# Nanobody design against a cyanobacterial YlxR domain protein

A tryptophan, set in a helix among acidic residues and lysines, is the landmark of this site on the YlxR domain-containing protein from Cyanophyceae. The binder was a 121-residue nanobody, changed in successive trials that were each compared with the best design so far, the parent. Every structure and binding effect here was computed, and none was measured.

Target sequence: MKTNYRRCLSCRRIAPKSEFLRIIRVHPSKTIQLDQGMGRSAYVCPCASCLKTAQHKNRLGRALKVKIPDDIYDQLWERVKNVS

Starting nanobody: QVQLVESGGGSVQAGGSLRLSCAASGYTSSILRIAWFRQAPGKGDERVAVIYPEYNVTNYADSVKGRFTISQDNAKNTVYLQMNSLKPEDTALYYCASGTYVSPGGLAKNWGQGTQVTVSS

Numbering runs sequentially along each chain and follows no antibody scheme. In the starting model, the binder's Leu32 (CDR1) and Tyr52, Tyr55 and Val57 (CDR2) gathered around the target's Trp77. The binder's Arg33 and framework Arg47 formed salt bridges with target Asp74, and Arg47 also paired with Asp70. From CDR3, Tyr101 lay against target Glu78 and Lys109 paired with target Asp71.

## 1. Y101R and K109R

Together, these CDR3 changes were predicted to be very harmful. Arginine might have been expected to suit the acidic partners of both positions, the target's Glu78 and Asp71. However, the variant could not be placed reliably on the target, leaving no contacts to explain the result. The starting design remained the parent.

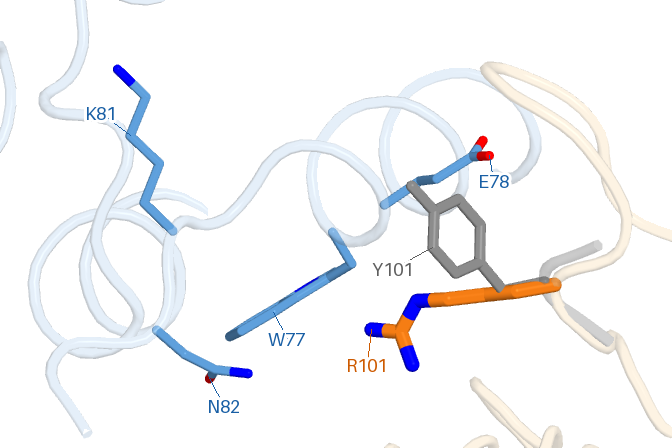
Y101R near target Trp77, Glu78, Lys81 and Asn82, with the old side chain in gray, the new one in orange and target residues in blue. Dashes in these pictures mark polar contacts in a single prediction; the text counts only contacts that most of the models share.

## 2. Y55F and Y101W

This pair ranked higher and was carried forward. In CDR2, Phe55 kept the tyrosine's packing against target Ala48, Trp77 and Val80, and traded a hydrogen bond to the Lys81 backbone for packing against that residue. Such a largely nonpolar patch may have had little need for a hydroxyl. Trp101 rested on target Glu78 as the tyrosine had, while the binder's Lys109 lost its salt bridge. Neither change could be credited separately.

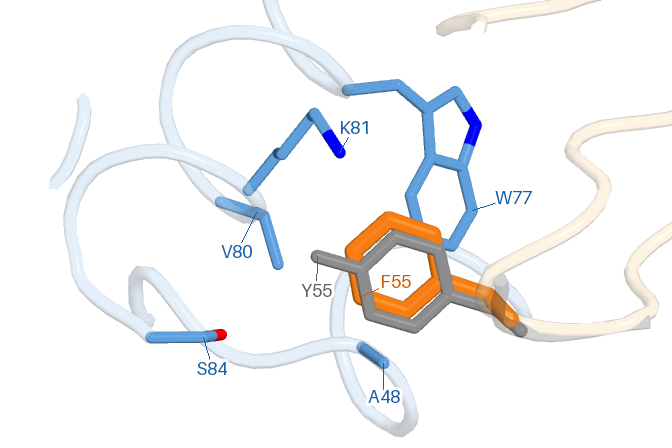
Y55F with target Ala48, Trp77, Val80 and Lys81.

## 3. W101R

On its own, W101R was predicted to improve binding, and it joined the parent. The tryptophan had packed against target Glu78, whereas the arginine only grazed it. A positive charge near this acidic surface may have been worth more than the ring, although the contacts did not establish that. Arg101 was thus not inherently unsuitable, despite trial 1, where it had accompanied Tyr55 and Arg109.

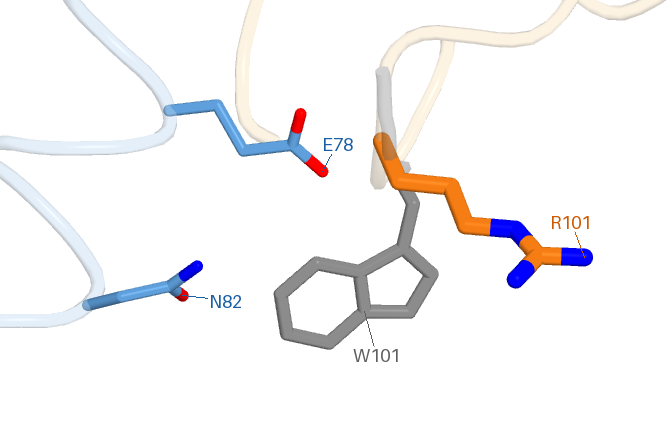
W101R beside target Glu78 and Asn82.

## 4. G99L and K109R

These CDR3 changes were predicted to be harmless but no help, so the parent stayed. Leu99 reached target Asp74, which glycine had not, and position 109 had no lasting contact with either side chain. Elsewhere, the binder's Leu107 gained packing on target Glu78 and its Glu54 a hydrogen bond to Asn82, but Glu54 and Phe55 both let go of target Lys81. The gains and losses may have cancelled.

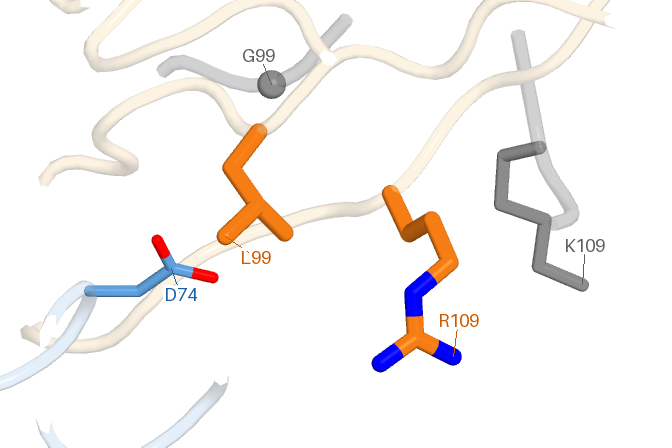
G99L and K109R, shown with target Asp74.

## 5. R33K, Y52K and F55R

The triple variant ranked far lower and was dropped. In the parent, Arg33 paired with target Asp74, Tyr52 hydrogen-bonded to Asp74 and packed on Trp77, and Phe55 covered the nonpolar patch. No dependable binding mode emerged for the variant. Replacing both rings with flexible, charged chains plausibly spoiled the packing around Trp77, though the individual effects were unresolved.

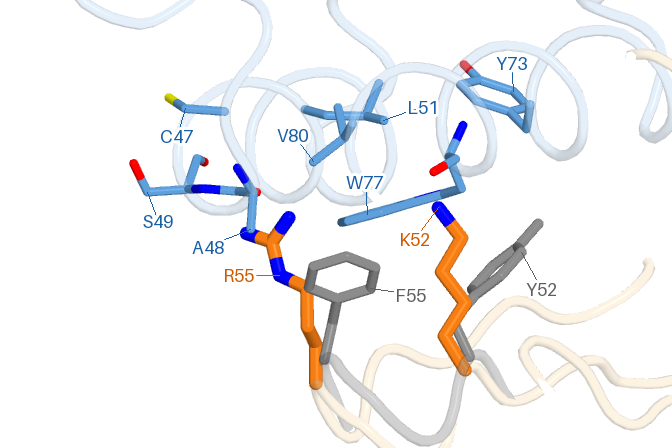
F55R and Y52K, laid onto the parent's pose, near target Ala48, Tyr73, Trp77 and Val80.

## 6. I34M and K109R

A large impairment of binding was predicted for this pair, and it was not kept. Position 34 in CDR1 had no stable contact with the target before or after, and Arg109 actually gained a salt bridge to target Asp71. The contacts therefore did not account for the result. Methionine may have disturbed the nanobody's own packing beneath the loops, but that was conjecture.

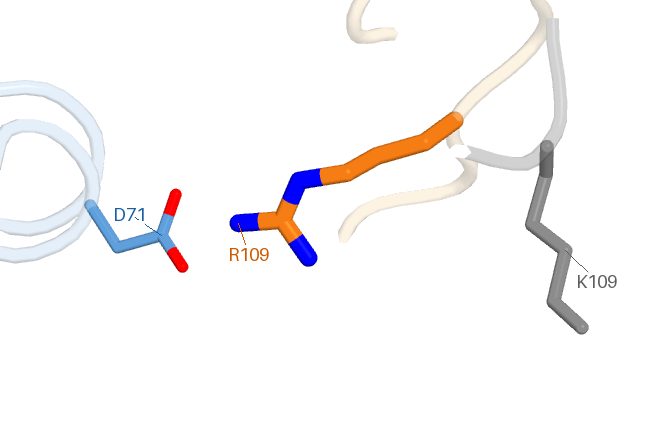
K109R and target Asp71, with the parent laid onto the variant's pose.

## 7. L32F and N59T

With these changes the design ranked far below the parent, which was retained. The binder's Leu32 had fitted against target Trp77, Glu78 and Lys81, and its Asn59 in CDR2 against Gln55. The variant's placement was uncertain. A rigid phenyl ring may have been too bulky for the leucine's space, or the shorter, branched threonine may have met Gln55 poorly.

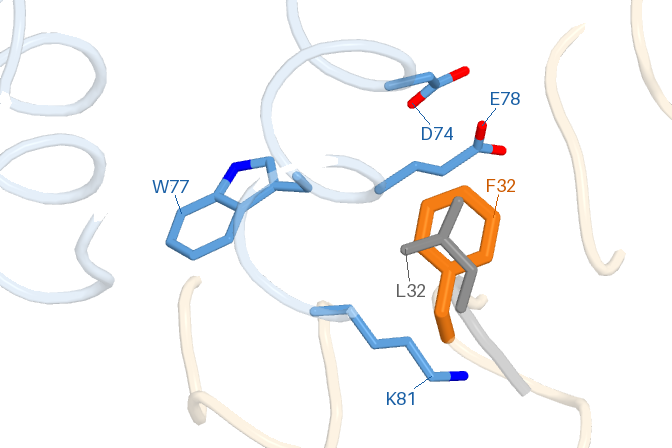
L32F among target Asp74, Trp77, Glu78 and Lys81.

## 8. F55N and T58D

These CDR2 changes were predicted to be strongly harmful and were discarded. Phe55 had covered target Ala48, Trp77, Val80 and Lys81, while Thr58 made a backbone hydrogen bond with target His56. No trustworthy complex was obtained. A small, polar asparagine would be a poor substitute for the ring on that patch, although the new charge at position 58 could also have mattered.

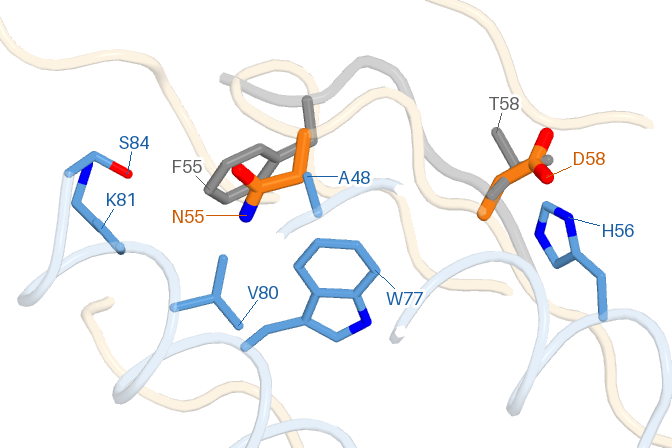
F55N and T58D, laid onto the parent's pose, with target Ala48, His56, Trp77, Val80 and Lys81.

## 9. E54H, T58H and V102N

This combination ranked much lower, leaving the parent in place. It removed the CDR2 charge that paired with target Lys81 and enlarged the residue beside target His56. It also put a polar group at CDR3 position 102, where valine had packed on target Asp74, Gln75 and Glu78 and made a backbone hydrogen bond with Glu78. Without a reliable model of the variant, these possible causes could not be separated.

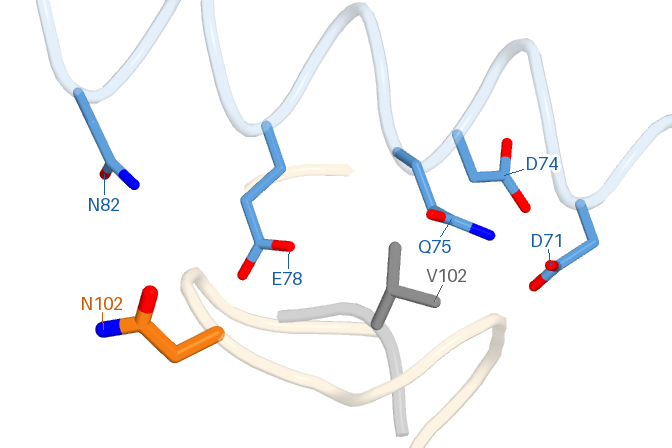
V102N, laid onto the parent's pose, near target Asp74, Gln75 and Glu78.

## 10. Y52V

Y52V alone was predicted to impair binding severely and was rejected. The tyrosine had hydrogen-bonded to target Asp74 while packing on both Asp74 and Trp77, and the valine variant found no convincing pose. Valine is short and has no side-chain hydrogen-bond donor, so it probably could do neither job. This single change tied a large loss directly to position 52.

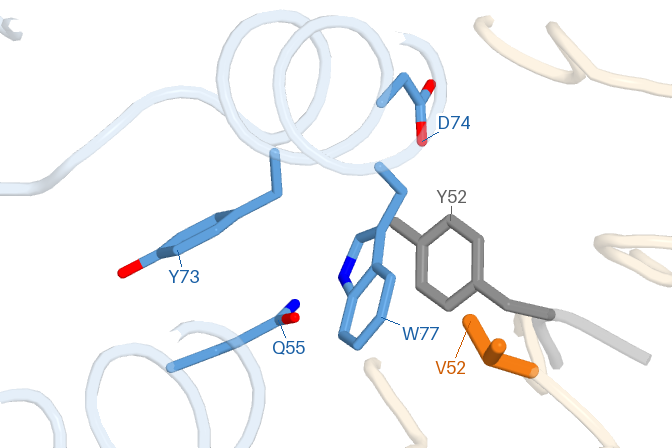
Y52V with target Gln55, Tyr73, Asp74 and Trp77.

## 11. Y52F and V57R

The predicted effect of this pair was very harmful, and the parent stood. Phenylalanine preserved the ring at position 52 but lacked the hydroxyl that had bonded to target Asp74. Arginine replaced a valine that had packed on target Lys52 and Trp77, bringing a positive charge toward a lysine. Either could explain why no clear binding mode remained, so the hydroxyl's own worth was not settled.

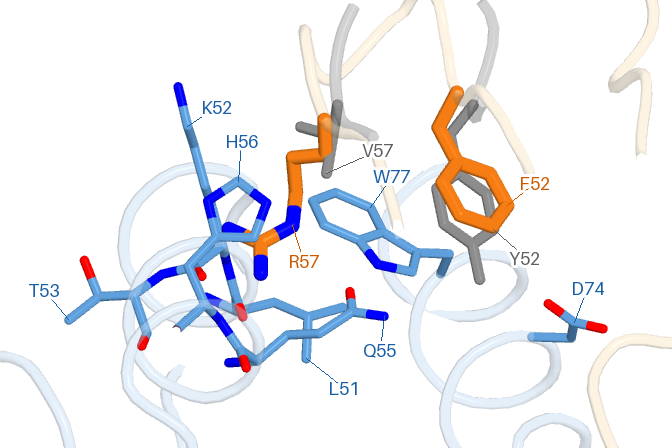
Y52F and V57R, laid onto the parent's pose, near target Lys52, Gln55, Asp74 and Trp77.

## 12. R33K, Y52H and N59S

These changes ranked far lower and went no further. Each resembled the residue it replaced, yet the complex could no longer be modelled with confidence. Lysine lacks the broad guanidinium that Arg33 offered target Asp74, histidine has less reach than tyrosine toward the same aspartate, and serine offers less surface to target Gln55. Preserving only the general chemistry was apparently insufficient for at least one position.

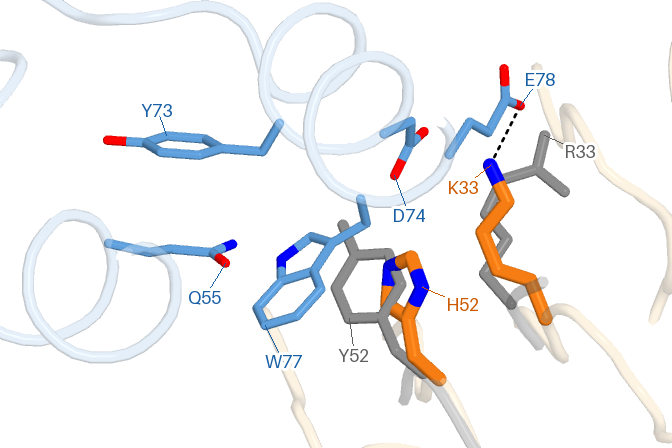
Y52H and R33K around target Tyr73, Asp74, Trp77 and Glu78.

## 13. P53I, G99L and S103R

This set was predicted to be helpful and became the parent. None of the original residues had made steady contact with the target. Ile53 in CDR2 still made none, while in CDR3 Leu99 packed on target Asp74 and Arg103 brushed Glu78.

Neighbouring binder residues gained contacts too: Arg101 hydrogen-bonded to target Asn82, the Gly105 backbone bonded to Glu78, and Leu107 packed on Glu78. This suggested that CDR3 had settled more favorably against the helix. G99L had brought no net gain in trial 4, so the credit belonged to the combination.

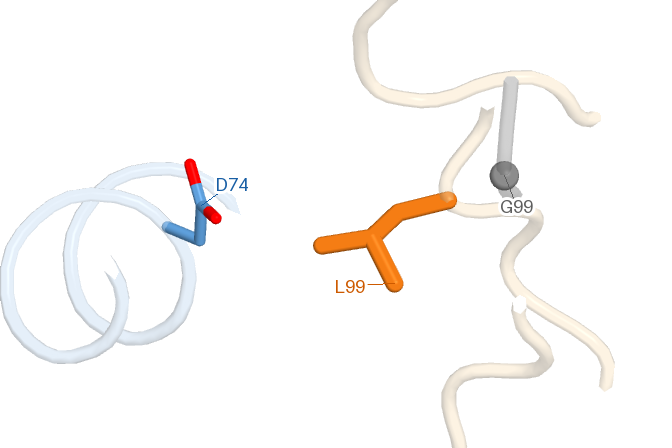
G99L next to target Asp74.

## 14. Y52N, E54D and N59E

Binding was predicted to be greatly impaired by these CDR2 changes, which were set aside. Asn52 removed the ring from target Trp77, Asp54 shortened the side chain that paired with target Lys81, and Glu59 added a charge beside target Gln55. The variant had no credible pose. Losing Tyr52 might have been enough, given trial 10, but the other changes were not cleared.

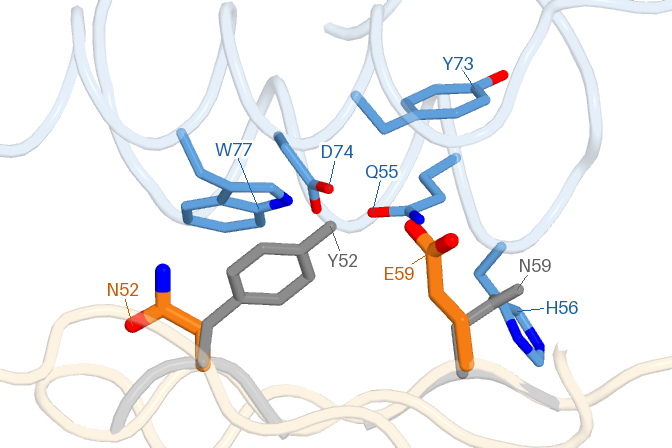
Y52N and N59E, laid onto the parent's pose, with target Gln55, His56, Asp74 and Trp77.

## 15. V57Q

This single change ranked far lower and was not adopted. Gln57 still packed on target Lys52 and Trp77, as valine had. The losses appeared elsewhere: the binder's Phe55 left target Lys81, and its Arg101 lost both packing on Glu78 and the hydrogen bond to Asn82. A compact, nonpolar residue here may have helped seat the whole binder, which would also fit the result with arginine in trial 11.

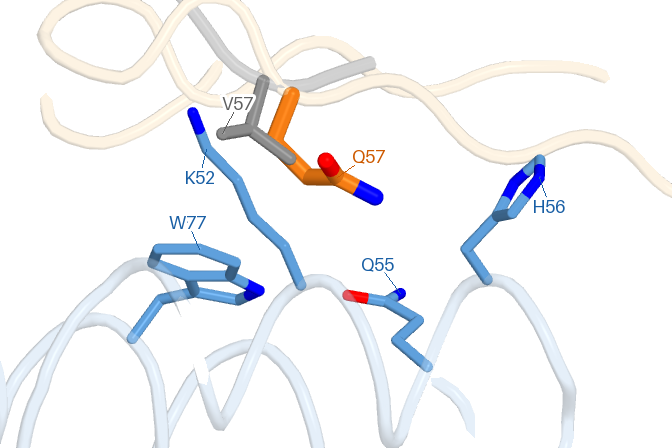
V57Q among target Lys52, Gln55, His56 and Trp77.

## 16. S29D, A108E and K109R

The three changes were predicted to be harmless, with no real gain, and the parent was kept. Position 29 in CDR1 and position 108 in CDR3 stayed clear of the target, and Arg109 made only a glancing contact with target Asp71. The added acidic residues were probably tolerated because they lay outside the interface.

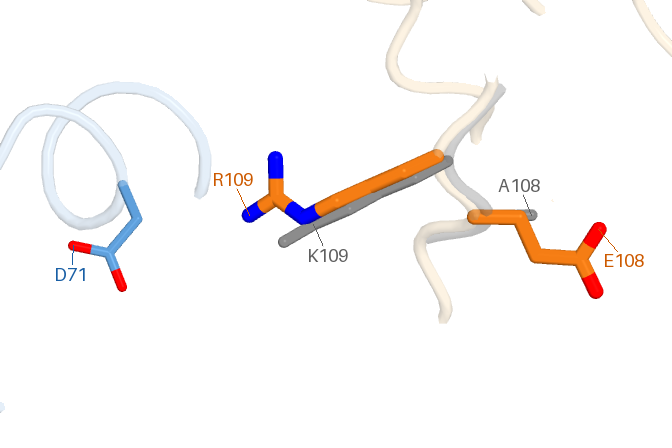
K109R and A108E, shown with target Asp71.

## 17. V102I

V102I ranked about level with the parent and did not replace it. Although Val102 had touched the target in an earlier parent, it no longer did so consistently, and neither did isoleucine. The extra methylene presumably had nothing on the target to pack against.

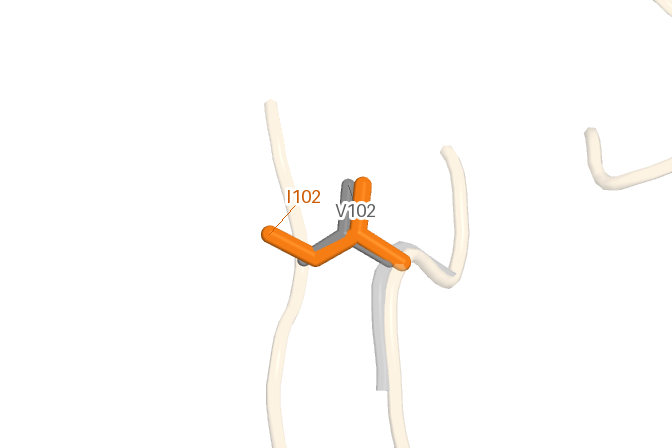
V102I, with no target residue close enough to be drawn.

## 18. R33W, Y52L and G105A

Taken together, these changes were predicted to be highly harmful and were rejected. Trp33 packed on target Asp74 and hydrogen-bonded to it, but could not supply the salt bridge. Leu52 held on to Trp77 while losing Asp74, and Ala105 lacked the glycine's backbone bond to target Glu78.

The binder also lost Glu54's salt bridge to target Lys81 and Arg101's bond to Asn82. New contacts, from its Phe55 to Asn82 and from its Thr58 and Asn59 to His56, apparently did not compensate.

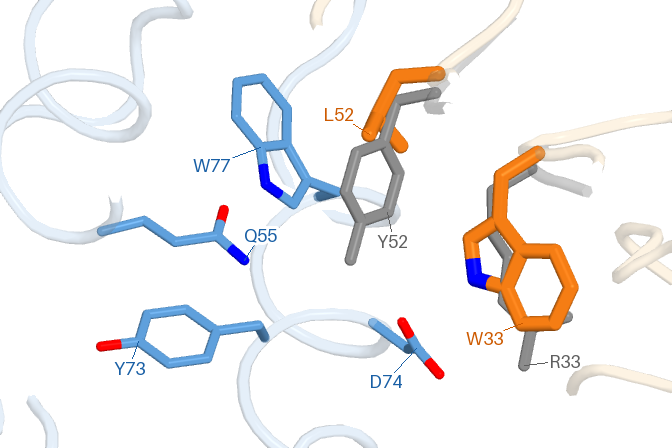
Y52L and R33W near target Gln55, Tyr73, Asp74 and Trp77.

## The final design and what the target wants

The best design came from trial 13 and carried P53I, Y55F, G99L, Y101R and S103R. It ranked far higher than the start, and its interface was predicted with confidence.

Final nanobody: QVQLVESGGGSVQAGGSLRLSCAASGYTSSILRIAWFRQAPGKGDERVAVIYIEFNVTNYADSVKGRFTISQDNAKNTVYLQMNSLKPEDTALYYCASLTRVRPGGLAKNWGQGTQVTVSS

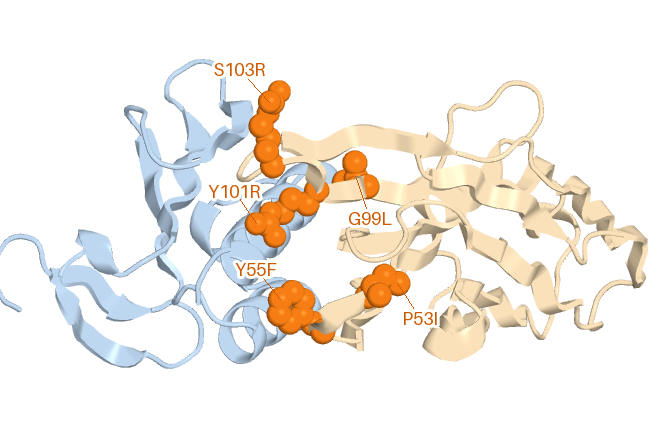
The final complex, with the target in pale blue, the binder in pale orange and side chains that differ from the start as orange spheres.

The predictions favored a close, largely nonpolar fit around target Trp77, supplied by the binder's Leu32, Tyr52, Phe55 and Val57. Single changes gave the clearest support to Tyr52, whose ring and hydroxyl served Trp77 and Asp74 together, and to the compact Val57. Position 55 suited an aromatic ring against target Ala48 and Val80.

Around that core, they favored complementary charges: the binder's Arg33 and Arg47 against target Asp74 and Asp70, and its Glu54 against Lys81, though none was varied alone. In CDR3, arginine was preferred to tryptophan at position 101. In the final model it formed a salt bridge with target Glu78 and a hydrogen bond to Asn82, despite lying near the like charge of Lys81. The binder's Leu99, Gly105 and Leu107 added contacts along Asp74 and Glu78.

The changes to avoid, on these predictions, were replacing Tyr52, putting polar or charged residues at binder positions 55 and 57, and giving up the salt bridges to target Asp74 and Lys81. Positions 29 and 108 tolerated acidic residues and position 102 tolerated isoleucine, without benefit, while no variant carrying K109R ranked above its parent.